# A nanobody against an anti-sigma factor antagonist

The target is an anti-sigma factor antagonist from Bacillota: MEMEYQVKGPYLIIQVGRELDHHQAEHIRQVLERIGRERDIRNIIFDFTKTTFMDSSGVGMLISRYRDLSMCGGTVCAAGVCPAVEKLFYVSGLHKIIRVYSEVEDVFNGQK

The starting nanobody, numbered sequentially along its chain: EVQLVESGGGLVQAGGSLRLSCVASGITLSDKALAWYRQPPGNERDWVATISGSSALYADSVKGRFTVSRDNAKNTLYLQMNSLEPEDTATYYCWDLENNIWGQGTLVTVSS

Predicted complex (target, then binder):
């Protein structure tokens, strides 16, 4: 079953599953590679609304996407991050480079 | 029991270089998100860098001067510090983000 995603304006919105582990990180990478062959998407919003867990693979995946998009002037954002996942954002330094919004719609308003 | 041991600190003149090591026992580092933090004298611990897989992220204050890497065969995390400045003076800690385990730290003193 394909990962749920939407294209809205300049943004690609990726619905992250319940657990961002090794398997989901690899699936996101593969989906993004496929989309990147067909579209020039420079801004990604990771929707963590349903996500309750993230491990080291999730951290690595987010760092990689940030680096890739920064090279072309794009952005990576996160929305709907629960406290447990937010802790990992903080201790890994991700919060300094990935802006966290309460909801996906807040990205379009330019505020968290 | 999981243990992290930092080493490689010392006294160096401004403009110099040091390579810090963090050797792990009780865990395998190859798939872990690991971070370097530093605590300047009389101040709080500051995030320096994070590595997960082959992806690395750096604090702005060290970007371009410091490089984090790992040697999976030696189960060791490294921090290569170049172009050192007196404000880099701190005790440097490695941290296993998932297990919330810190090393004892290694002191770096950068003199004018």
């Amino acid at each position: 079953m394909e990962m749920e995603y939407q294209v809205k304006g300049p943004y690609l919105i990726i619905q992250v599953g319940r657990e961002l582990d090794h398997h989901q990180a690899e699936h996101i990478r593969q989906v993004l590679e496929r989309i990147g062959r067909e579209r020039d998407i420079r801004n990604i919003i990771f929707d963590f609304t349903k996500t309750t867990f993230m491990d080291s693979s999730g951290v690595g995946m987010l760092i990689s996407r940030y680096r890739d998009l920064s090279m072309c002037g794009g952005t990576v954002c996160a929305a709907g991050v629960c406290p447990a996942v937010e802790k990992l954002f903080y201790v890994s330094g991700l919060h300094k480079i990935i802006r966290v919004y309460s909801e996906v719609e807040d990205v379009f308003n330019g505020q968290k | 029991e999981v243990q992290l041991v930092e080493s490689g600190g010392g006294l160096v003149q401004a403009g110099g270089s040091l390579r810090l090591s963090c050797v792990a026992s009780g865990i395998t580092l190859s798939d872990k998100a690991l971070a370097w933090y530093r605590q300047p004298p009389g101040n709080e611990r500051d995030w320096v860098a994070t590595i997960s897989g082959s992806s690395a992220l750096y604090a702005d204050s060290v970007k371009g001067r410091f490089t984090v890497s790992r040697d999976n065969a030696k189960n060791t995390l490294y921090l290569q510090m170049n172009s050192l400045e007196p404000e880099d003076t701190a005790t440097y800690y490695c941290w296993d983000l998932e297990n919330n385990i810190w090393g004892q730290g290694t002191l770096v003193t950068v003199s004018s």

Every structure here, and every gain, loss or neutral effect, is a computed estimate and not a measurement.

## The CDR1 and CDR2 loops

Trial 1 makes D31N+A56D. The binder's Asp31, in CDR1, only grazes target Ser56, and its Ala56, in CDR2, lies loosely beside target Ile63 and Arg67. The pair is predicted to strengthen binding and becomes the baseline. Asn31 stays peripheral, but Asp56 forms a salt bridge and a backbone hydrogen bond with Arg67, and binder Ser55 gains a hydrogen bond to the backbone of target Gly60. The charge pairing is a plausible cause, though neither change is tested alone.

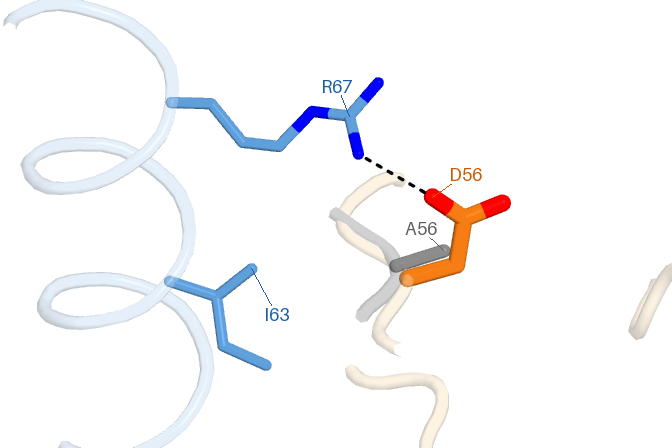
A56D beside target Ile63 and Arg67, with the old side chain gray, the new one orange and target residues blue. The close-ups each come from a single predicted structure, whose polar contacts are dashed; a bond that most other predictions lack is treated as absent in the text.

Trial 2 tries A33W+S52Q. Binder Ala33 rests against target Ser56 and Val59, and both it and binder Ser52 hydrogen-bond to Ser56. The variant is expected to be a much weaker binder. It has no reliable docked arrangement, perhaps because larger side chains cannot fit where the chains approach so closely.

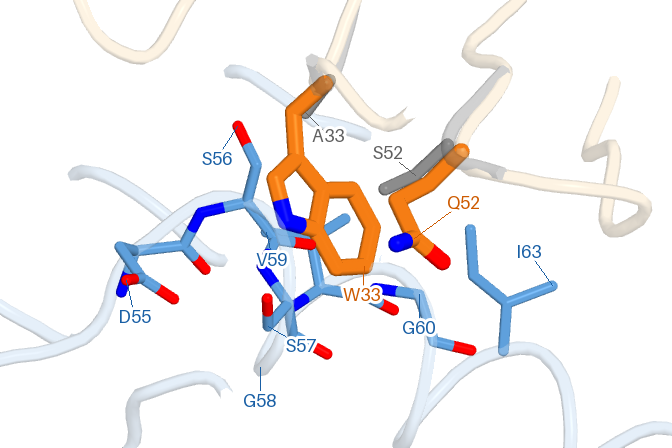
A33W+S52Q laid onto the baseline pose, near target Ser56, Val59 and Gly60.

In trial 3, D56W replaces the binder aspartate paired with target Arg67. Predicted binding is essentially unchanged, and Asp56 stays. Tryptophan lies against the arginine, and this contact may make up for the lost salt bridge and hydrogen bond.

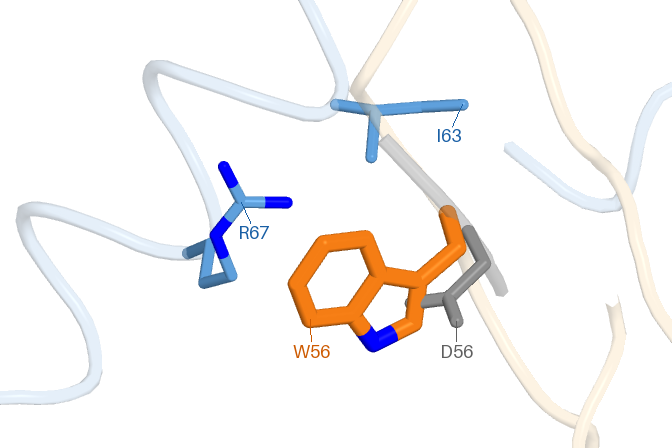
D56W with target Ile63 and Arg67.

## CDR3 and the surrounding positions

Trial 4 combines S52N+L97I. Binder Ser52 bonds to the backbone of target Ser56, while Leu97, in CDR3, sits against target Val91 and Ser92. The combination is computed to be highly unfavorable. The complex cannot be modelled with confidence, and this trial alone does not show which change is responsible.

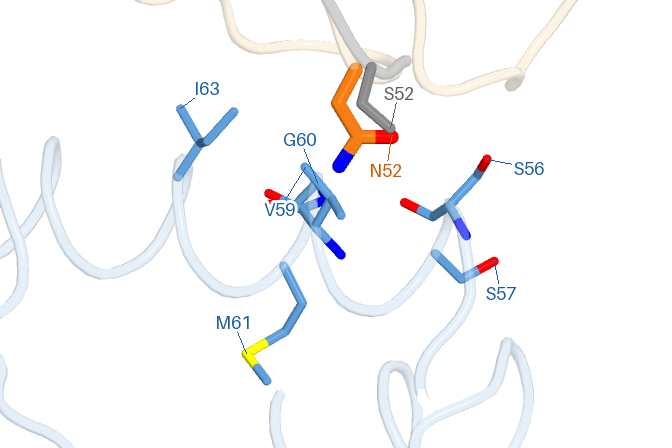
S52N laid onto the baseline pose, near target Ser56, Val59 and Gly60.

Trial 5, E98D, shortens a binder glutamate that hydrogen-bonds to target Ser56 and lies near the like-charged target Asp55. The change is predicted to weaken binding. Asp98 bonds to both the side chain and backbone of Ser56, but it remains near Asp55. The binder also loses the contacts of Ser55 with target Gly60 and Leu97 with target Val91. A shorter reach may satisfy local bonds at the expense of the wider fit.

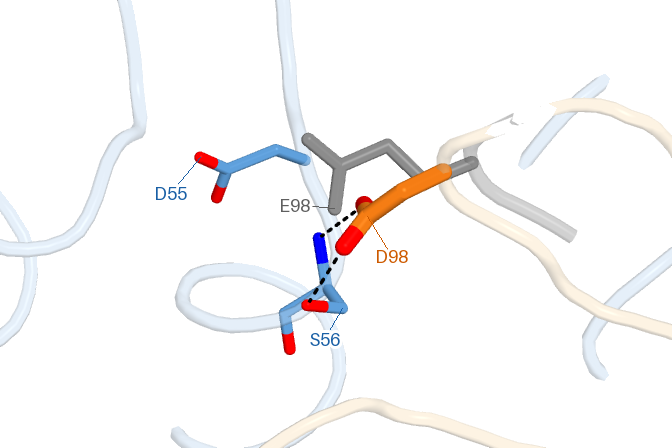
E98D beside target Asp55 and Ser56.

Trial 6 takes L97I alone, at the binder's contact with target Val91 and Ser92. The computed effect is neutral, so the baseline keeps leucine. Isoleucine, equally large and nonpolar, touches the same residues. This points to S52N as the likely problem in trial 4.

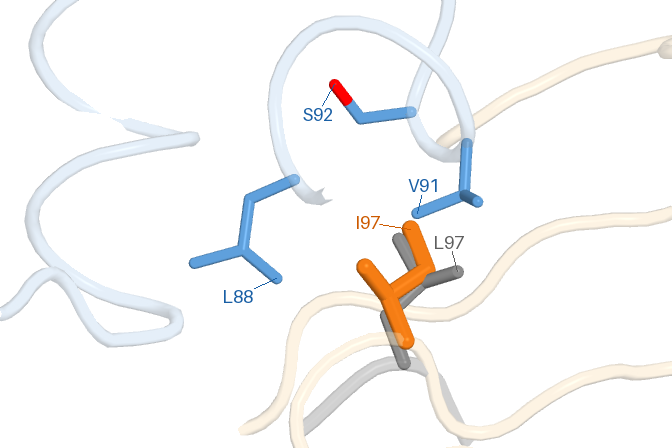
L97I near target Leu88, Val91 and Ser92.

Trial 7 introduces K32S+T50P. Binder Lys32 only brushes target Ser56, whereas Thr50 nestles against target Ser92 and hydrogen-bonds to its backbone. A far weaker binder is expected, and no dependable pose emerges. Proline lacks the hydroxyl and can distort a strand, which makes it the likelier culprit, although K32S may contribute.

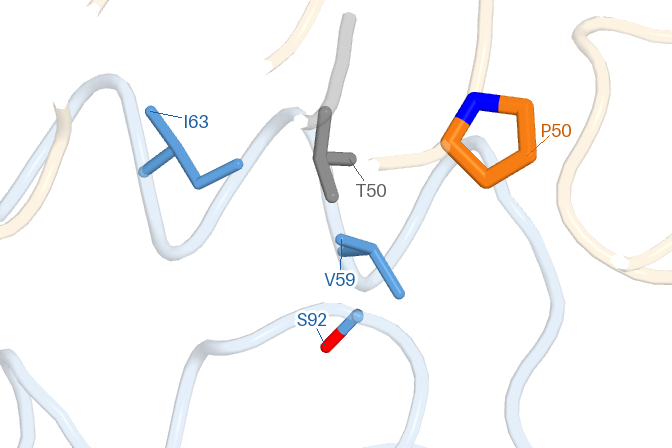
T50P with target Val59, Ile63 and Ser92.

Trial 8 tests L97T, again where the binder meets target Val91 and Ser92. This is predicted to weaken binding sharply, leaving the nanobody's placement uncertain. Threonine branches like isoleucine but is smaller and polar, so the patch probably needs more nonpolar surface.

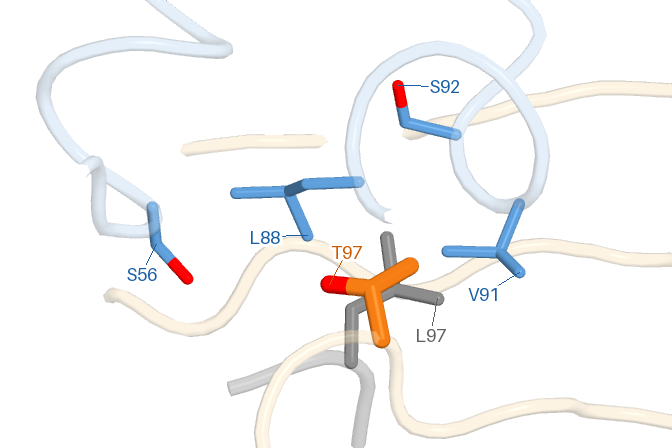
L97T laid onto the baseline pose, near target Leu88, Val91 and Ser92.

Trial 9 makes W95I, replacing a binder tryptophan that leans on target Val91. The change is computed to be highly favorable and joins the baseline. Ile95 has no persistent contact with the target, so its contacts do not explain the gain. Removing the bulky ring may let neighboring residues settle better.

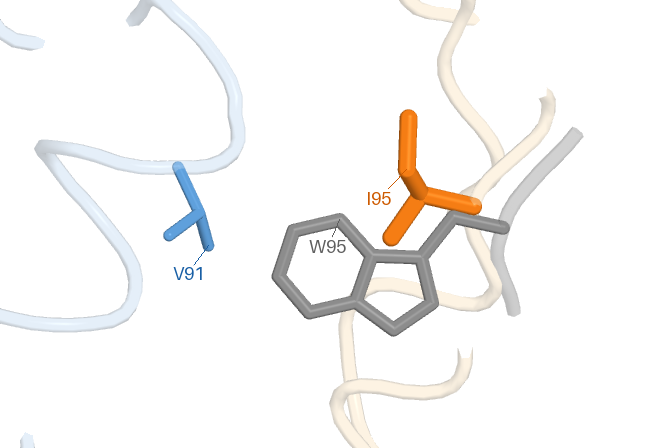
W95I beside target Val91.

## Around target Ser56, Ser64 and Ser92

Trial 10 pairs T50S+S55L. Binder Thr50 touches and bonds to target Ser92. Binder Ser55 lies against target Ile63 and hydrogen-bonds to target Ser64 and the Gly60 backbone. Together the changes are predicted to weaken binding greatly. Ser50 keeps the hydrogen bond but loses the close packing. Leu55 meets target Ser64 and Arg67 without serine's hydrogen bonds, and binder Asp56 loses its backbone bond to Arg67. Either change could account for the decline.

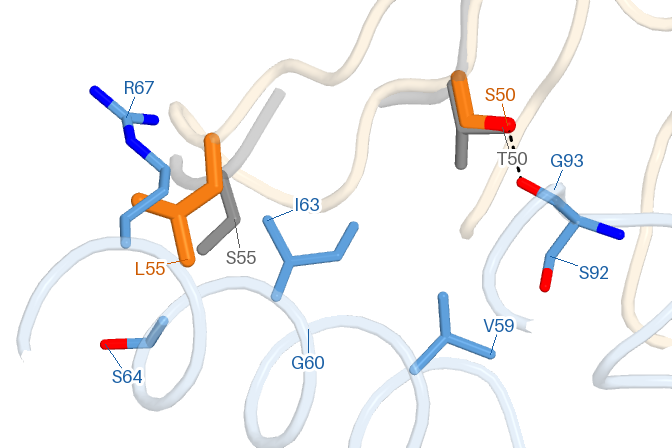
T50S+S55L with target Gly60, Ile63, Ser64, Arg67 and Ser92.

Trial 11 applies L97Q+E98R. Binder Leu97 covers target Val91 and Ser92, and Glu98 now touches target Asp55 while bonding to the side chain and backbone of target Ser56. The result is computed to be very unfavorable, with no trustworthy model of the complex. Arginine could in principle pair with Asp55, but any benefit may be outweighed by lost hydrogen bonds or by polar glutamine facing Val91.

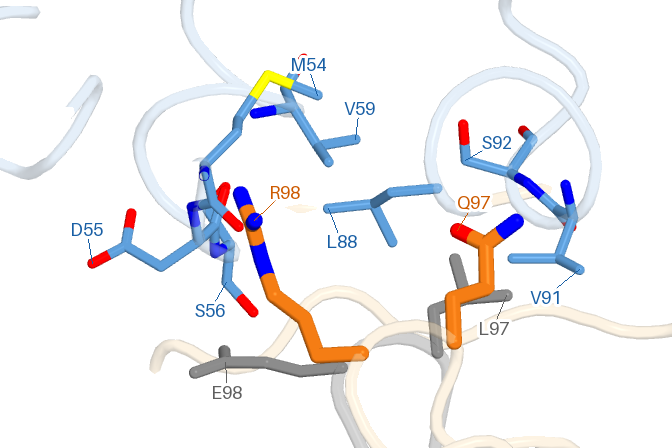
L97Q+E98R laid onto the baseline pose, near target Asp55, Ser56, Val91 and Ser92.

In trial 12, S52W replaces the binder serine bonded to the backbone of target Ser56. This variant is expected to be a much weaker binder and cannot be docked reliably. Asparagine, glutamine and tryptophan have each now appeared here in such variants, suggesting room for only a small residue.

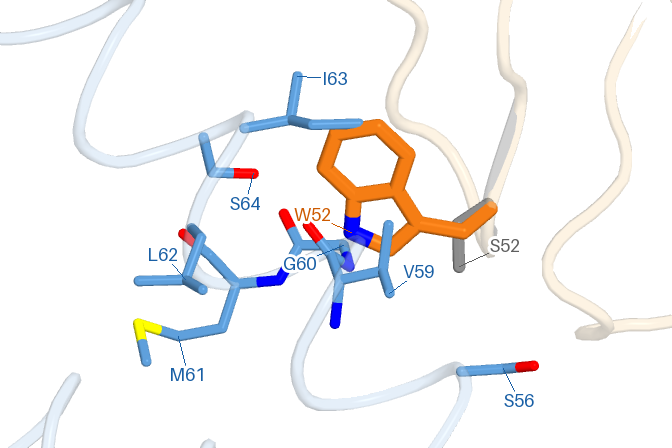
S52W laid onto the baseline pose, near target Ser56, Val59, Gly60 and Ile63.

Trial 13 makes T50W+S55E, exchanging the binder hydroxyls that bond to target Ser92, Gly60 and Ser64. The pair is predicted to weaken binding substantially. The nanobody adopts a different pose, with Trp50 against target Ile63, Tyr66 and Ile97, and Glu55 only skimming target Tyr66 and Arg67. The larger side chains probably cannot fit the original arrangement.

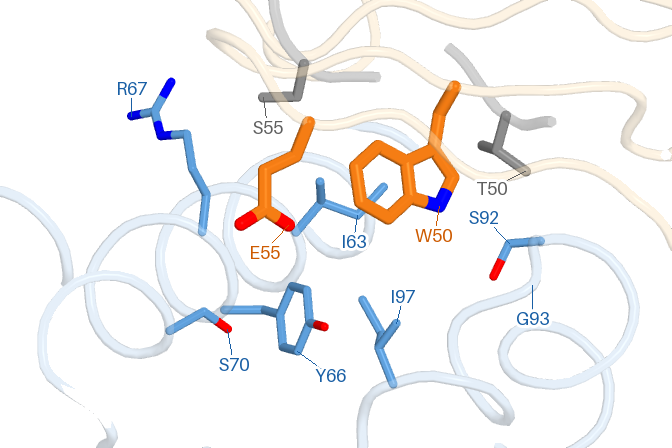
T50W+S55E with target Ile63, Tyr66, Arg67, Ser92 and Ile97.

Trial 14 repeats D56W on the baseline carrying Ile95, again removing the salt bridge to target Arg67. No appreciable difference in binding is predicted, and Asp56 is retained. Tryptophan rests on the arginine as before, while binder Thr50 loses its packing against target Ser92. Arg67 appears to accept either an acidic or an aromatic partner.

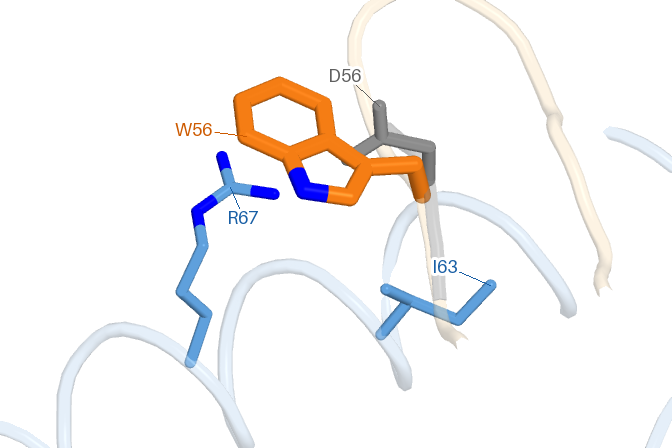
D56W next to target Ile63 and Arg67.

## The Val91 patch and neighboring contacts

Trial 15 combines K32L+L97I. Binder Lys32 has only a glancing contact with target Ser56, and Leu97 lies on target Val91 and Ser92. The variant is expected to be a stronger binder and becomes the baseline. Both new residues keep those contacts, and binder Ser55 loses its bond to target Gly60, so the contacts offer no clear explanation. The earlier neutral result for L97I hints that Leu32 matters, but that test used a different baseline.

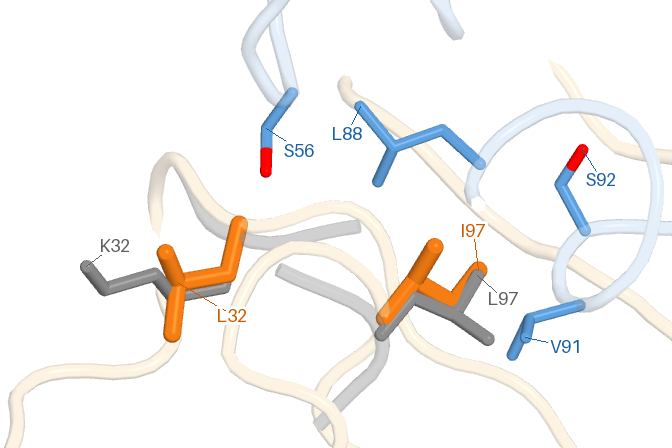
K32L+L97I with target Ser56, Leu88, Val91 and Ser92.

Trial 16 tries A33L+T50S. Binder Ala33 fits against target Ser56 and Val59, with a backbone bond to Ser56, and Thr50 engages target Ser92. These changes are computed to be strongly unfavorable. Leu33 reaches further, to target Leu88 and Ser92, but loses the backbone bond, and Ser50 again keeps only its hydrogen bond. Binder Asn31 and Ser55 gain contacts, yet framework Tyr37 loses its bond to target Tyr90 and its packing against Val91, and Glu98 loses a bond to target Ser56. Added bulk may be displacing neighbors, though T50S could share the blame.

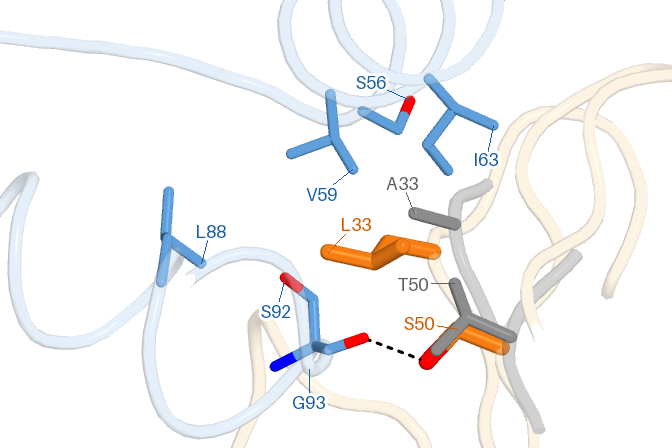
A33L+T50S among target Ser56, Val59, Leu88 and Ser92.

Trial 17, I97M, alters the binder side chain facing target Val91 and Ser92. A large loss of binding strength is predicted. Methionine touches the same residues, but binder Glu98 loses its bond to the backbone of target Ser56. Being nonpolar seems insufficient here, and a longer, more flexible chain may support the loop less well than leucine or isoleucine.

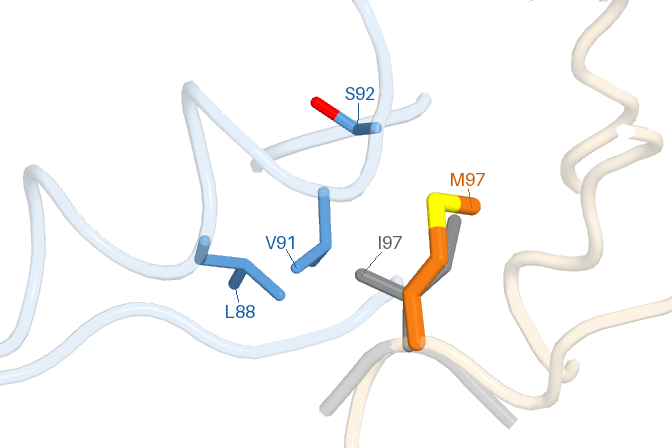
I97M near target Leu88, Val91 and Ser92.

Trial 18 makes S55H+I95K. Binder Ser55 touches target Ile63 and bonds to Ser64, while binder Ile95 now just reaches target Val91. The pair is computed to be markedly unfavorable. His55 lies against target Gly60, Ile63 and Ser64 without the hydrogen bond, and Lys95 remains marginal. Binder Asn31, Ser52 and Glu98 gain contacts, but Ala33 and Tyr37 lose their bonds to target Ser56 and Tyr90, respectively. Crowding by histidine or a charge near Val91 could be responsible.

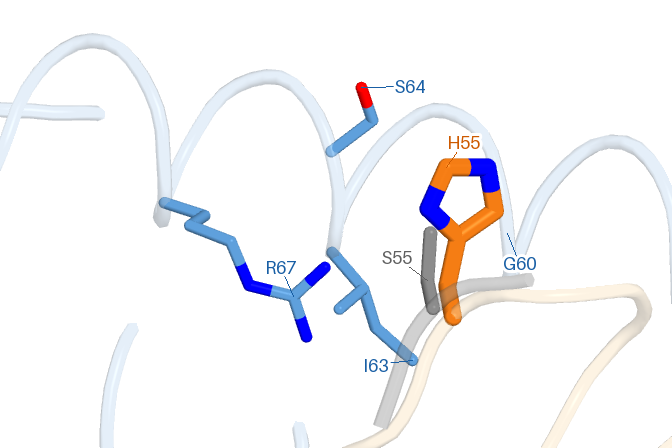
S55H with target Gly60, Ile63, Ser64 and Arg67.

## The complete interface

The best design comes from trial 15 and carries D31N+K32L+A56D+W95I+L97I. Its complex is modelled with confidence, and it is expected to be a much stronger binder than the starting nanobody.

Its sequence is: EVQLVESGGGLVQAGGSLRLSCVASGITLSNLALAWYRQPPGNERDWVATISGSSDLYADSVKGRFTVSRDNAKNTLYLQMNSLEPEDTATYYCIDIENNIWGQGTLVTVSS

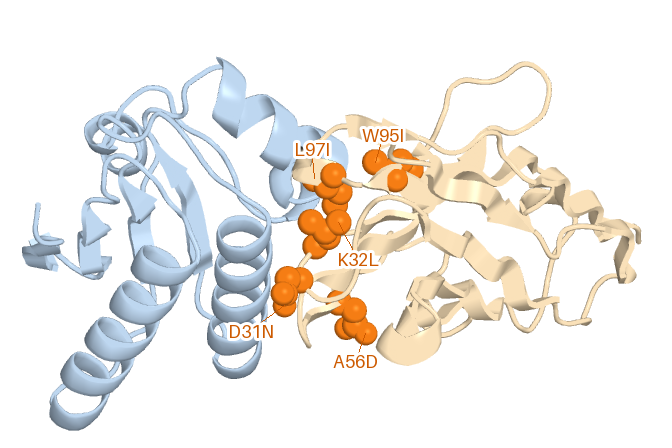
The final complex, with the target pale blue, the binder pale orange and side chains that differ from the start as orange spheres.

The predictions favor small binder residues along the target helix running from Ser56 to Ser64: alanine at position 33 and serine at 52 and 55. Binder Glu98 adds hydrogen bonds to target Ser56 and is preferred over the shorter aspartate. Target Arg67 accepts aspartate or tryptophan at binder position 56, while binder Leu57, never varied, covers target Ile63, Tyr66 and Ile97.

Around target Tyr90, Val91 and Ser92, the models rely on hydrogen bonds to the target backbone from binder Thr50 and the unvaried framework residues Tyr37 and Trp47. They favor leucine or isoleucine at binder position 97, and isoleucine over tryptophan at 95, the clearest gain from a single change. Asn31 and Leu32 are retained at the binder's edge, though their individual value is unresolved.

The predictions argue against a polar residue or methionine at binder position 97 and against enlarging Ser52. They also discourage added bulk at 33 or 55 and replacing Thr50, although that evidence comes only from paired changes.